The starting design is a 66-residue minibinder that lays two helices against a mostly helical surface of its target, cytokinin riboside 5'-monophosphate phosphoribohydrolase from Lactobacillaceae. All structures and binding outcomes here are computed predictions, not laboratory measurements.

Target sequence: MKISSIGVFMGSQSGNDPQYIEAAEELGKRIALKKIKLVFGAGKDGLMGATARSAMEAGGSVLGISPRNLAEEAVEASEITQLIEVNTMTDRKQLLMDNSDVFIVLPGGFGTLEEIAQVISWSKIHLHDKPLALFNVNGFYDKFWAWLNEVYEDGFVSEHDMRCIQMFDSIDAMFEYLENFEG

Starting binder sequence: SKEEELKALMEEFKELMKEQDELAKEYREARGNGEDLAELFQIYEANHEDVVEVMQQLFAVIQSDN

The binder's first helix runs from the target's Trp147 and Val151 to Lys124 and Ile125. Its second returns past the target's Trp122 and Ser121 toward Phe110, Leu113 and Trp147. Each candidate makes replacements in the best design so far, called the reference, and is compared with it.

## Candidate 1: positions 21 and 27

Q: The binder's Asp21 forms a salt bridge with target Lys124, near the like-charged Asp161, and its Tyr27 rests on target Ile125. What do D21E and Y27S do together?

A: They are predicted to weaken binding greatly and are dropped. No reliable bound arrangement emerges, so new contacts are unknown. Losing the ring or lengthening the acid could each be responsible.

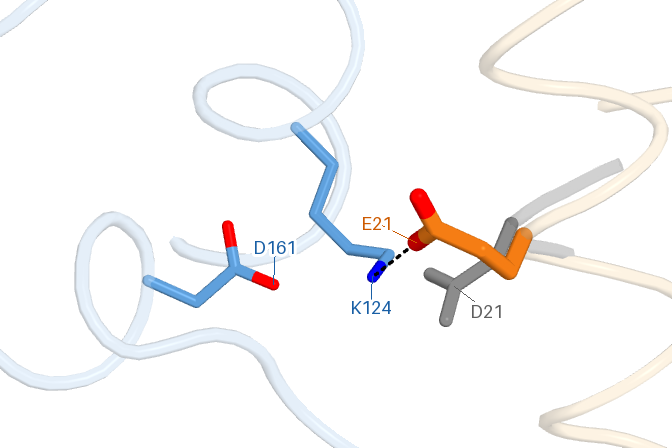
D21E near target Lys124 and Asp161, with the old side chain gray, the new one orange and target residues blue. Dashes in these pictures mark polar contacts in a single prediction; the discussion ignores those that don't recur across predictions.

## Candidate 2: position 41

Q: The binder's Phe41 lies against target Trp122 and Ile125. How does F41M fare?

A: It ranks about level, and the reference stays. Met41 only grazes Ile125, and the binder's Glu45 loses its hydrogen bond to Trp122. These contacts appear to have some slack.

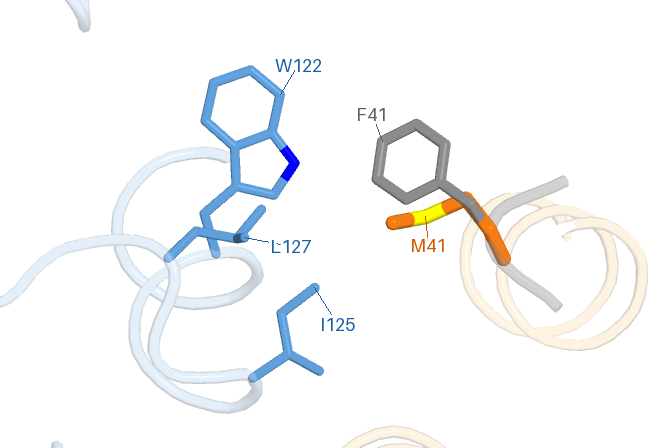
F41M with target Trp122, Ile125 and Leu127.

## Candidate 3: positions 27 and 65

Q: The binder's Tyr27 covers target Ile125, while its loop residue Asp65 has no lasting contact. What follows from Y27D with D65E?

A: The pair is computed to be highly unfavorable and is discarded. The binder finds no dependable placement. A charge where a ring covered a hydrophobic side chain is the likelier cause, though neither replacement is tested alone.

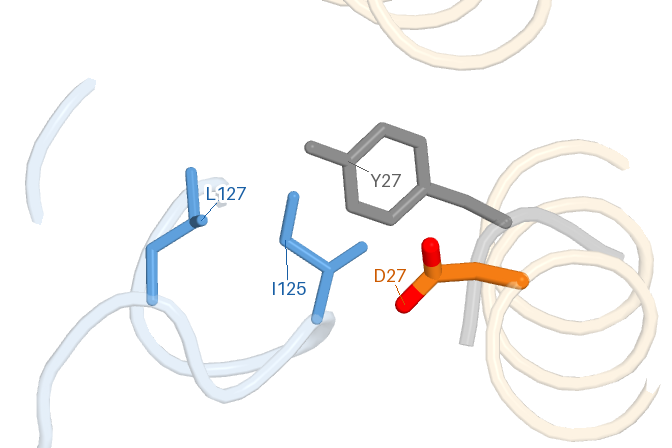
Y27D beside target Ile125 and Leu127.

## Candidate 4: position 65

Q: What happens when D65S alone replaces the binder's Asp65, which makes no steady contact with the target?

A: Predicted binding is essentially unchanged, so the reference stands. Ser65 just brushes target Lys143, suggesting that this position is peripheral.

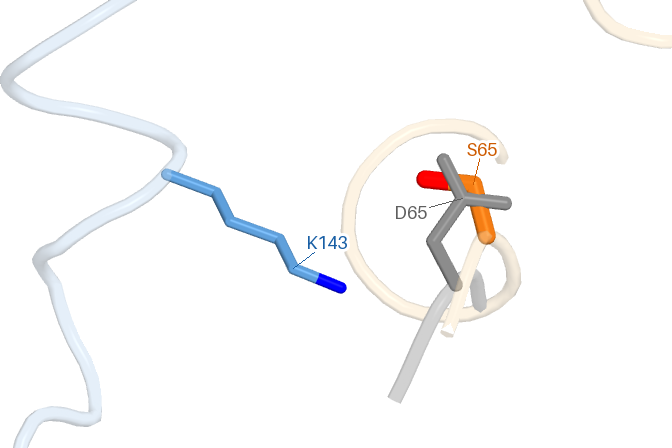
D65S near target Lys143.

## Candidate 5: position 28

Q: The binder's Arg28 hydrogen-bonds to the backbone of target Lys124 and leans on Ile125 and His126. What is the effect of R28F?

A: It is predicted to diminish binding and is not kept. Phe28 retains the packing but cannot make the hydrogen bond, which probably explains the loss. Elsewhere in the binder, Arg31 loses its bond to the Ile125 backbone, while Phe41 gains contact with target Leu127.

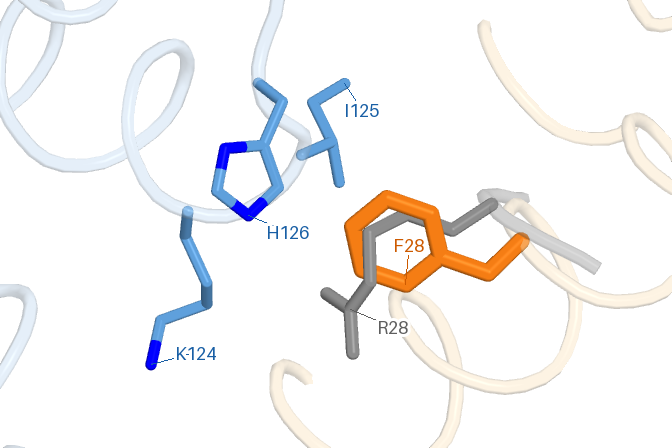
R28F with target Lys124, Ile125 and His126.

## Candidate 6: positions 48 and 53

Q: The binder's His48 sits against target Ala117, Gln118 and Ser121 and hydrogen-bonds to Gln118. Its Glu53 has no regular partner on the target. Where do H48N and E53K rank?

A: They rank far higher, and this candidate becomes the reference. Asn48 contacts Ser121 and hydrogen-bonds to it, while Lys53 remains out of steady contact. The amide may suit the serine, or the charge reversal may help at a distance with nearby acids such as target Glu114. The credit belongs to the pair.

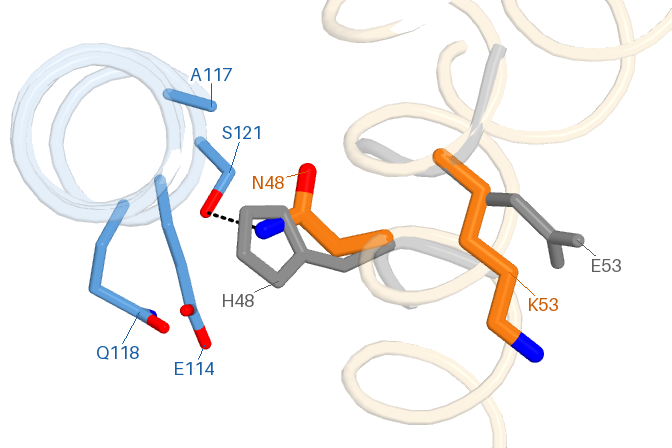
H48N and E53K with target Glu114, Ala117, Gln118 and Ser121.

## Candidate 7: position 56

Q: The binder's Gln56 hydrogen-bonds to the backbone of target Phe110 and packs against Phe110 and Leu113. What does Q56M do?

A: It is computed to be unfavorable, leaving the reference in place. Met56 keeps only the packing against Phe110. Methionine is similar in length but has no amide, so the backbone bond is a likely part of what is missing.

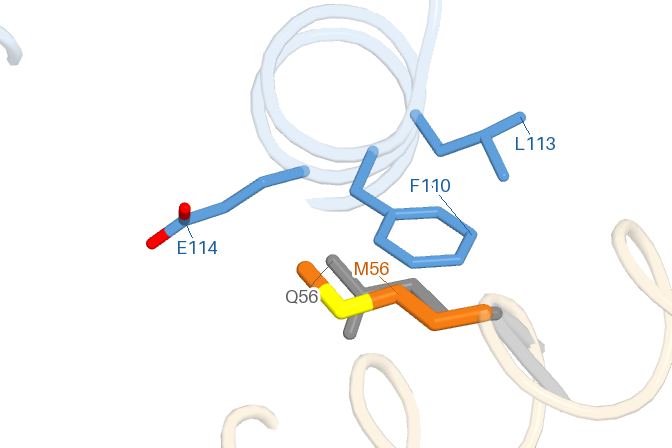
Q56M with target Phe110, Leu113 and Glu114.

## Candidate 8: positions 14 and 55

Q: In the reference, the binder's Lys14 touches target Phe156, and its Met55 touches Ala117 and Phe144. How does K14E with M55G compare?

A: It ranks far lower and is set aside. Glu14 still touches Phe156 but brings a negative charge close to target Asp154. Gly55 makes no stable contact, and the binder's Ala60 loses target Phe110. Repulsion, lost packing and glycine's tendency to loosen helices could all contribute.

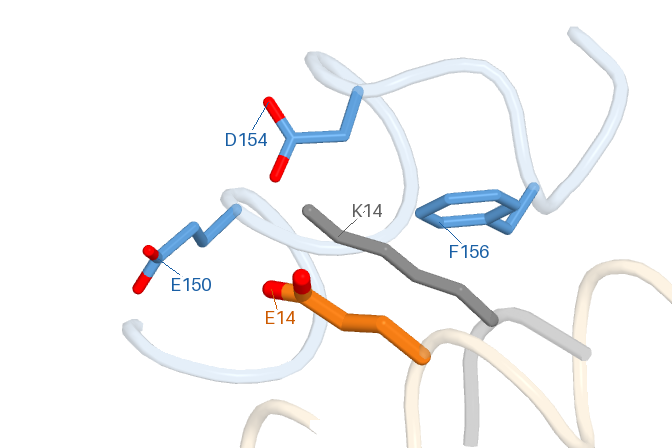
K14E near target Glu150, Asp154 and Phe156.

## Candidate 9: position 45

Q: The binder's Glu45 hydrogen-bonds to target Trp122. What comes of reversing its charge with E45R?

A: The replacement is predicted to weaken binding and is dropped. Arg45 settles on no target residue. Glutamate can accept a hydrogen bond from the tryptophan's ring NH and arginine cannot, although candidate 2 loses that bond at no clear cost, so it may not be the whole explanation.

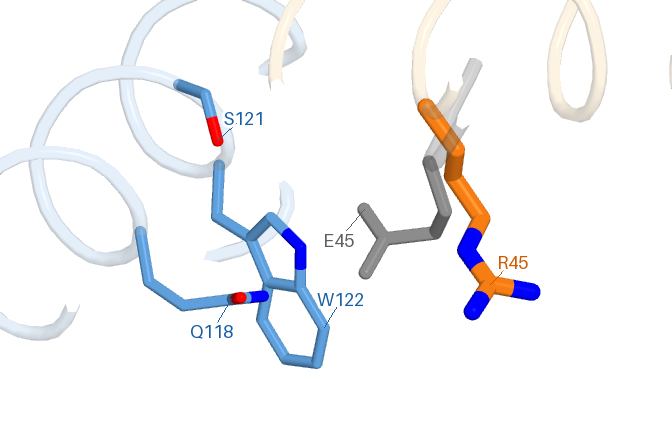
E45R with target Gln118, Ser121 and Trp122.

## Candidate 10: position 31

Q: The binder's Arg31 hydrogen-bonds to the backbone of target Ile125. How does R31K rank?

A: It ranks about the same, and Arg31 stays. Lys31 gives up the bond and only skims target His126 and Leu127, so this bond seems dispensable, at least when the positive charge remains.

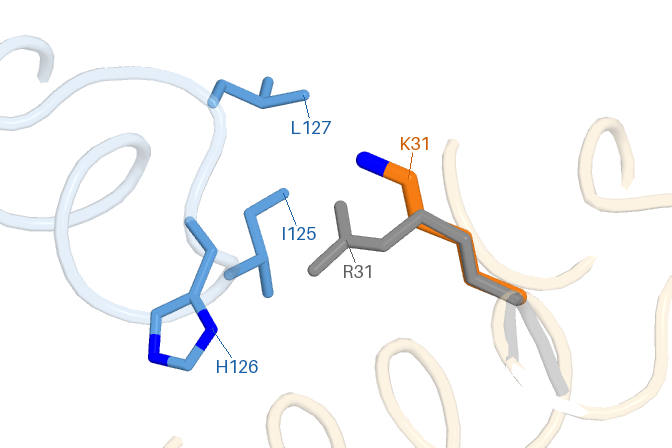
R31K beside target Ile125, His126 and Leu127.

## Candidate 11: positions 13 and 41

Q: The binder's Phe13 rests on target Trp147, and its Phe41 on Trp122 and Ile125. What do F13Y and F41L bring?

A: Together they are predicted to diminish binding sharply, so neither is kept. Tyr13 contacts Trp147 and Val151, while Leu41 hardly reaches Ile125. Since methionine is tolerated at 41 with similarly little contact, suspicion falls on the new hydroxyl in hydrophobic surroundings, but branched leucine may also fit poorly.

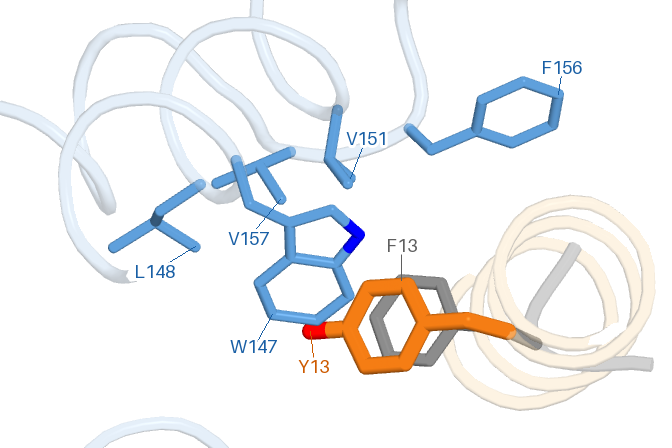
F13Y with target Trp147, Leu148, Val151, Phe156 and Val157.

## Candidate 12: position 44

Q: The binder's Tyr44 packs against target Ser121 and Ile125 and hydrogen-bonds to the Ser121 backbone. What happens with Y44F?

A: This candidate ranks lower and is not adopted. Phe44 preserves the packing but loses the bond. Because only the hydroxyl is removed, that bond is the probable difference.

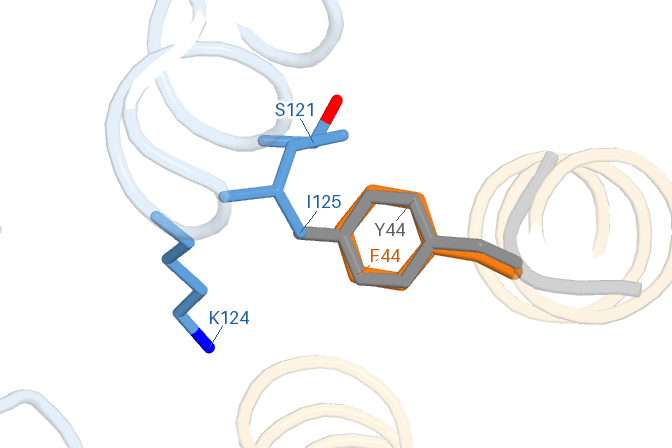
Y44F with target Ser121, Lys124 and Ile125.

## Candidate 13: positions 44 and 56

Q: The binder's Tyr44 bonds to the backbone of target Ser121, and its Gln56 to that of Phe110. What if Y44F and Q56M are combined?

A: The combination is computed to be very unfavorable, and the reference holds. Phe44 still lies on Ser121 and Ile125, and Met56 on Phe110, but both hydrogen bonds are gone. The penalties of the single replacements appear to accumulate.

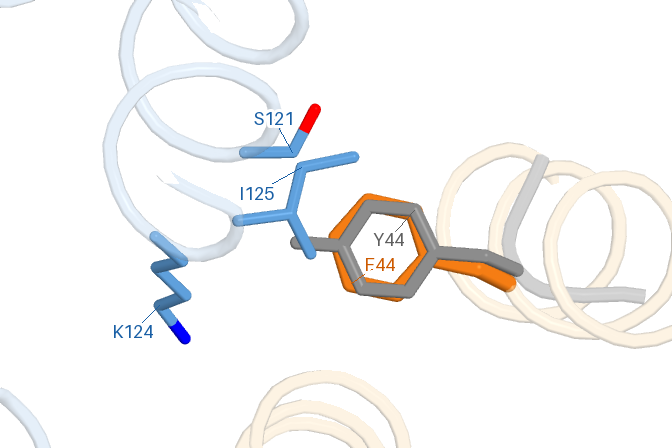
Y44F, one of the paired replacements, with target Ser121, Lys124 and Ile125.

## Candidate 14: position 27

Q: The binder's Tyr27 packs against target Ile125. How does Y27M do on its own?

A: It is predicted to weaken binding severely and is discarded. Met27 still touches Ile125, but the binder's Arg28 loses its packing there, and its Met55 loses target Phe144. Hydrophobicity alone seems insufficient. The broad, rigid ring may help seat the binder, which would also fit the candidates carrying serine or aspartate here.

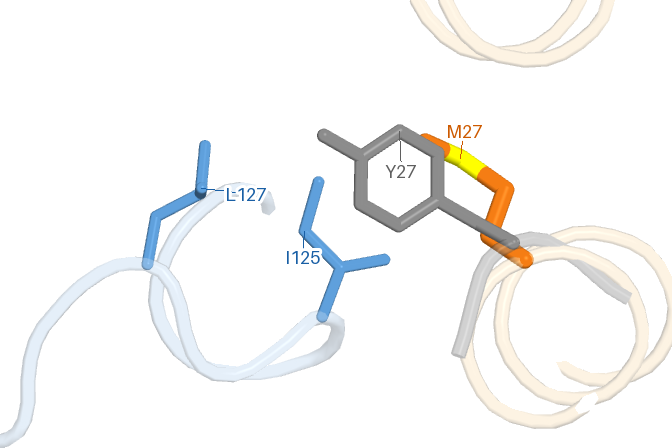
Y27M beside target Ile125 and Leu127.

## Candidate 15: position 59

Q: The binder's Phe59 contacts target Leu113, Phe140 and Phe144. What is the result of F59M?

A: It is predicted to boost binding and joins H48N and E53K in the new reference. Met59 keeps Leu113 and Phe144 and trades Phe140 for Trp147, while the binder's Met55 loses target Ala117 and Phe144. A flexible chain may fit among these rings more comfortably than another ring, though the contacts alone do not explain the gain.

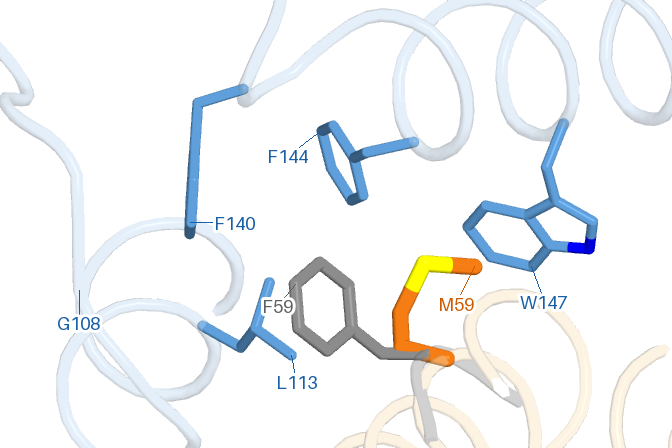
F59M with target Gly108, Leu113, Phe140, Phe144 and Trp147.

## Candidate 16: positions 47 and 48

Q: The binder's Asn47 has no persistent target contact, and its Asn48 now simply rests against target Ser121. What do N47Q and N48F change?

A: Predicted binding stays about level, so the reference is retained. Gln47 remains uninvolved, while Phe48 spreads over target Ala117, Gln118 and Ser121. The binder also gains a hydrogen bond from Gln20 to Ser121, and packing of Glu45 on Trp122 and Met55 on Ala117. Extra contacts bring no net gain here, and small size seems not to be essential at 48.

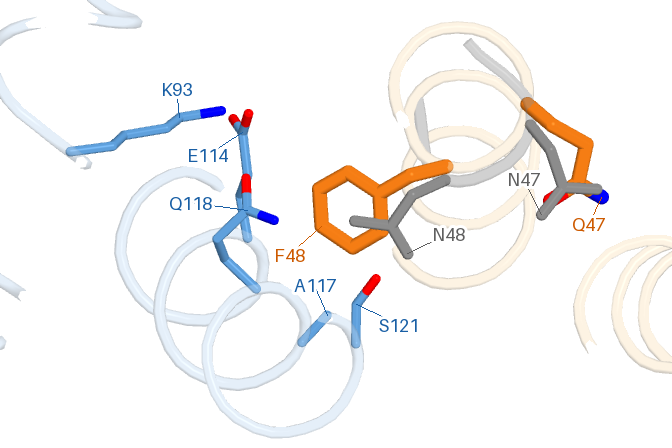
N48F and N47Q with target Lys93, Glu114, Ala117, Gln118 and Ser121.

## Candidate 17: positions 31 and 45

Q: The binder's Arg31 bonds to the backbone of target Ile125, and its Glu45 to Gln118 and Trp122. How do R31K and E45M fare together?

A: They rank lower and are not carried forward. Lys31 only grazes target His126, Met45 packs against Trp122 without the hydrogen bonds, and the binder's Ala24 loses target Lys124. R31K alone is neutral in an earlier reference, so losing the glutamate is the likelier cause.

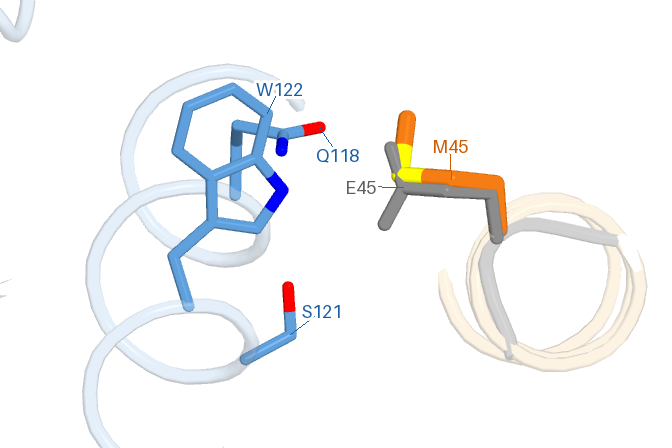
E45M with target Gln118, Ser121 and Trp122.

## The final design

The best design is candidate 15, carrying H48N, E53K and F59M. It ranks far higher than the start, and its interface is modelled with confidence.

Final binder sequence: SKEEELKALMEEFKELMKEQDELAKEYREARGNGEDLAELFQIYEANNEDVVKVMQQLMAVIQSDN

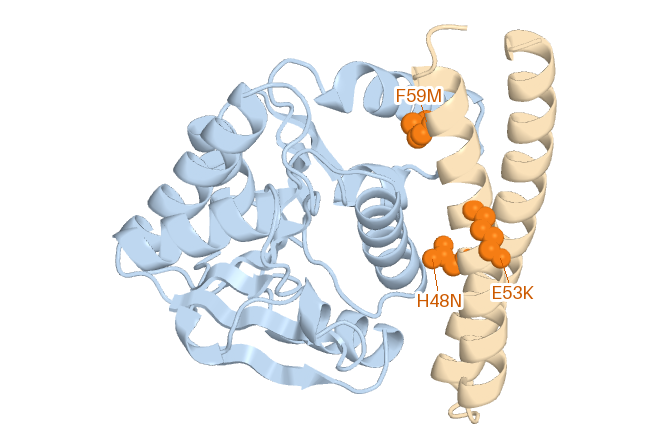
The final complex, with the target pale blue, the binder pale orange and side chains that differ from the start shown as orange spheres.

## What this target wants

The predictions favor hydrophobic cover over the target's Leu113, Phe144, Trp147 and Val151, supplied by the binder's Met10, Phe13, Met55, Leu58, Met59 and Ile62. At 59, methionine is preferred to phenylalanine. Over target Ile125 they favor Tyr27, which even hydrophobic methionine cannot replace.

They also favor polar groups that reach the target's backbone: Arg28 to Lys124, Tyr44 to Ser121 and Gln56 to Phe110. Nonpolar substitutes rank lower at each, even where packing survives. Glutamate is preferred at binder position 45, facing target Gln118 and Trp122. Asn48 with Lys53 gives the largest predicted gain, although their separate shares are unknown.

The binder has some freedom, accepting lysine at 31, methionine at 41, serine at 65, and Gln47 with Phe48. The predictions argue against removing the ring at 27, the hydrogen-bonding groups at 28, 44 and 56, or the acid at 45. With less certainty, since each is seen only in a pair, they also discourage an acid at 14 near target Asp154, glycine at 55 and a hydroxyl on the ring at 13.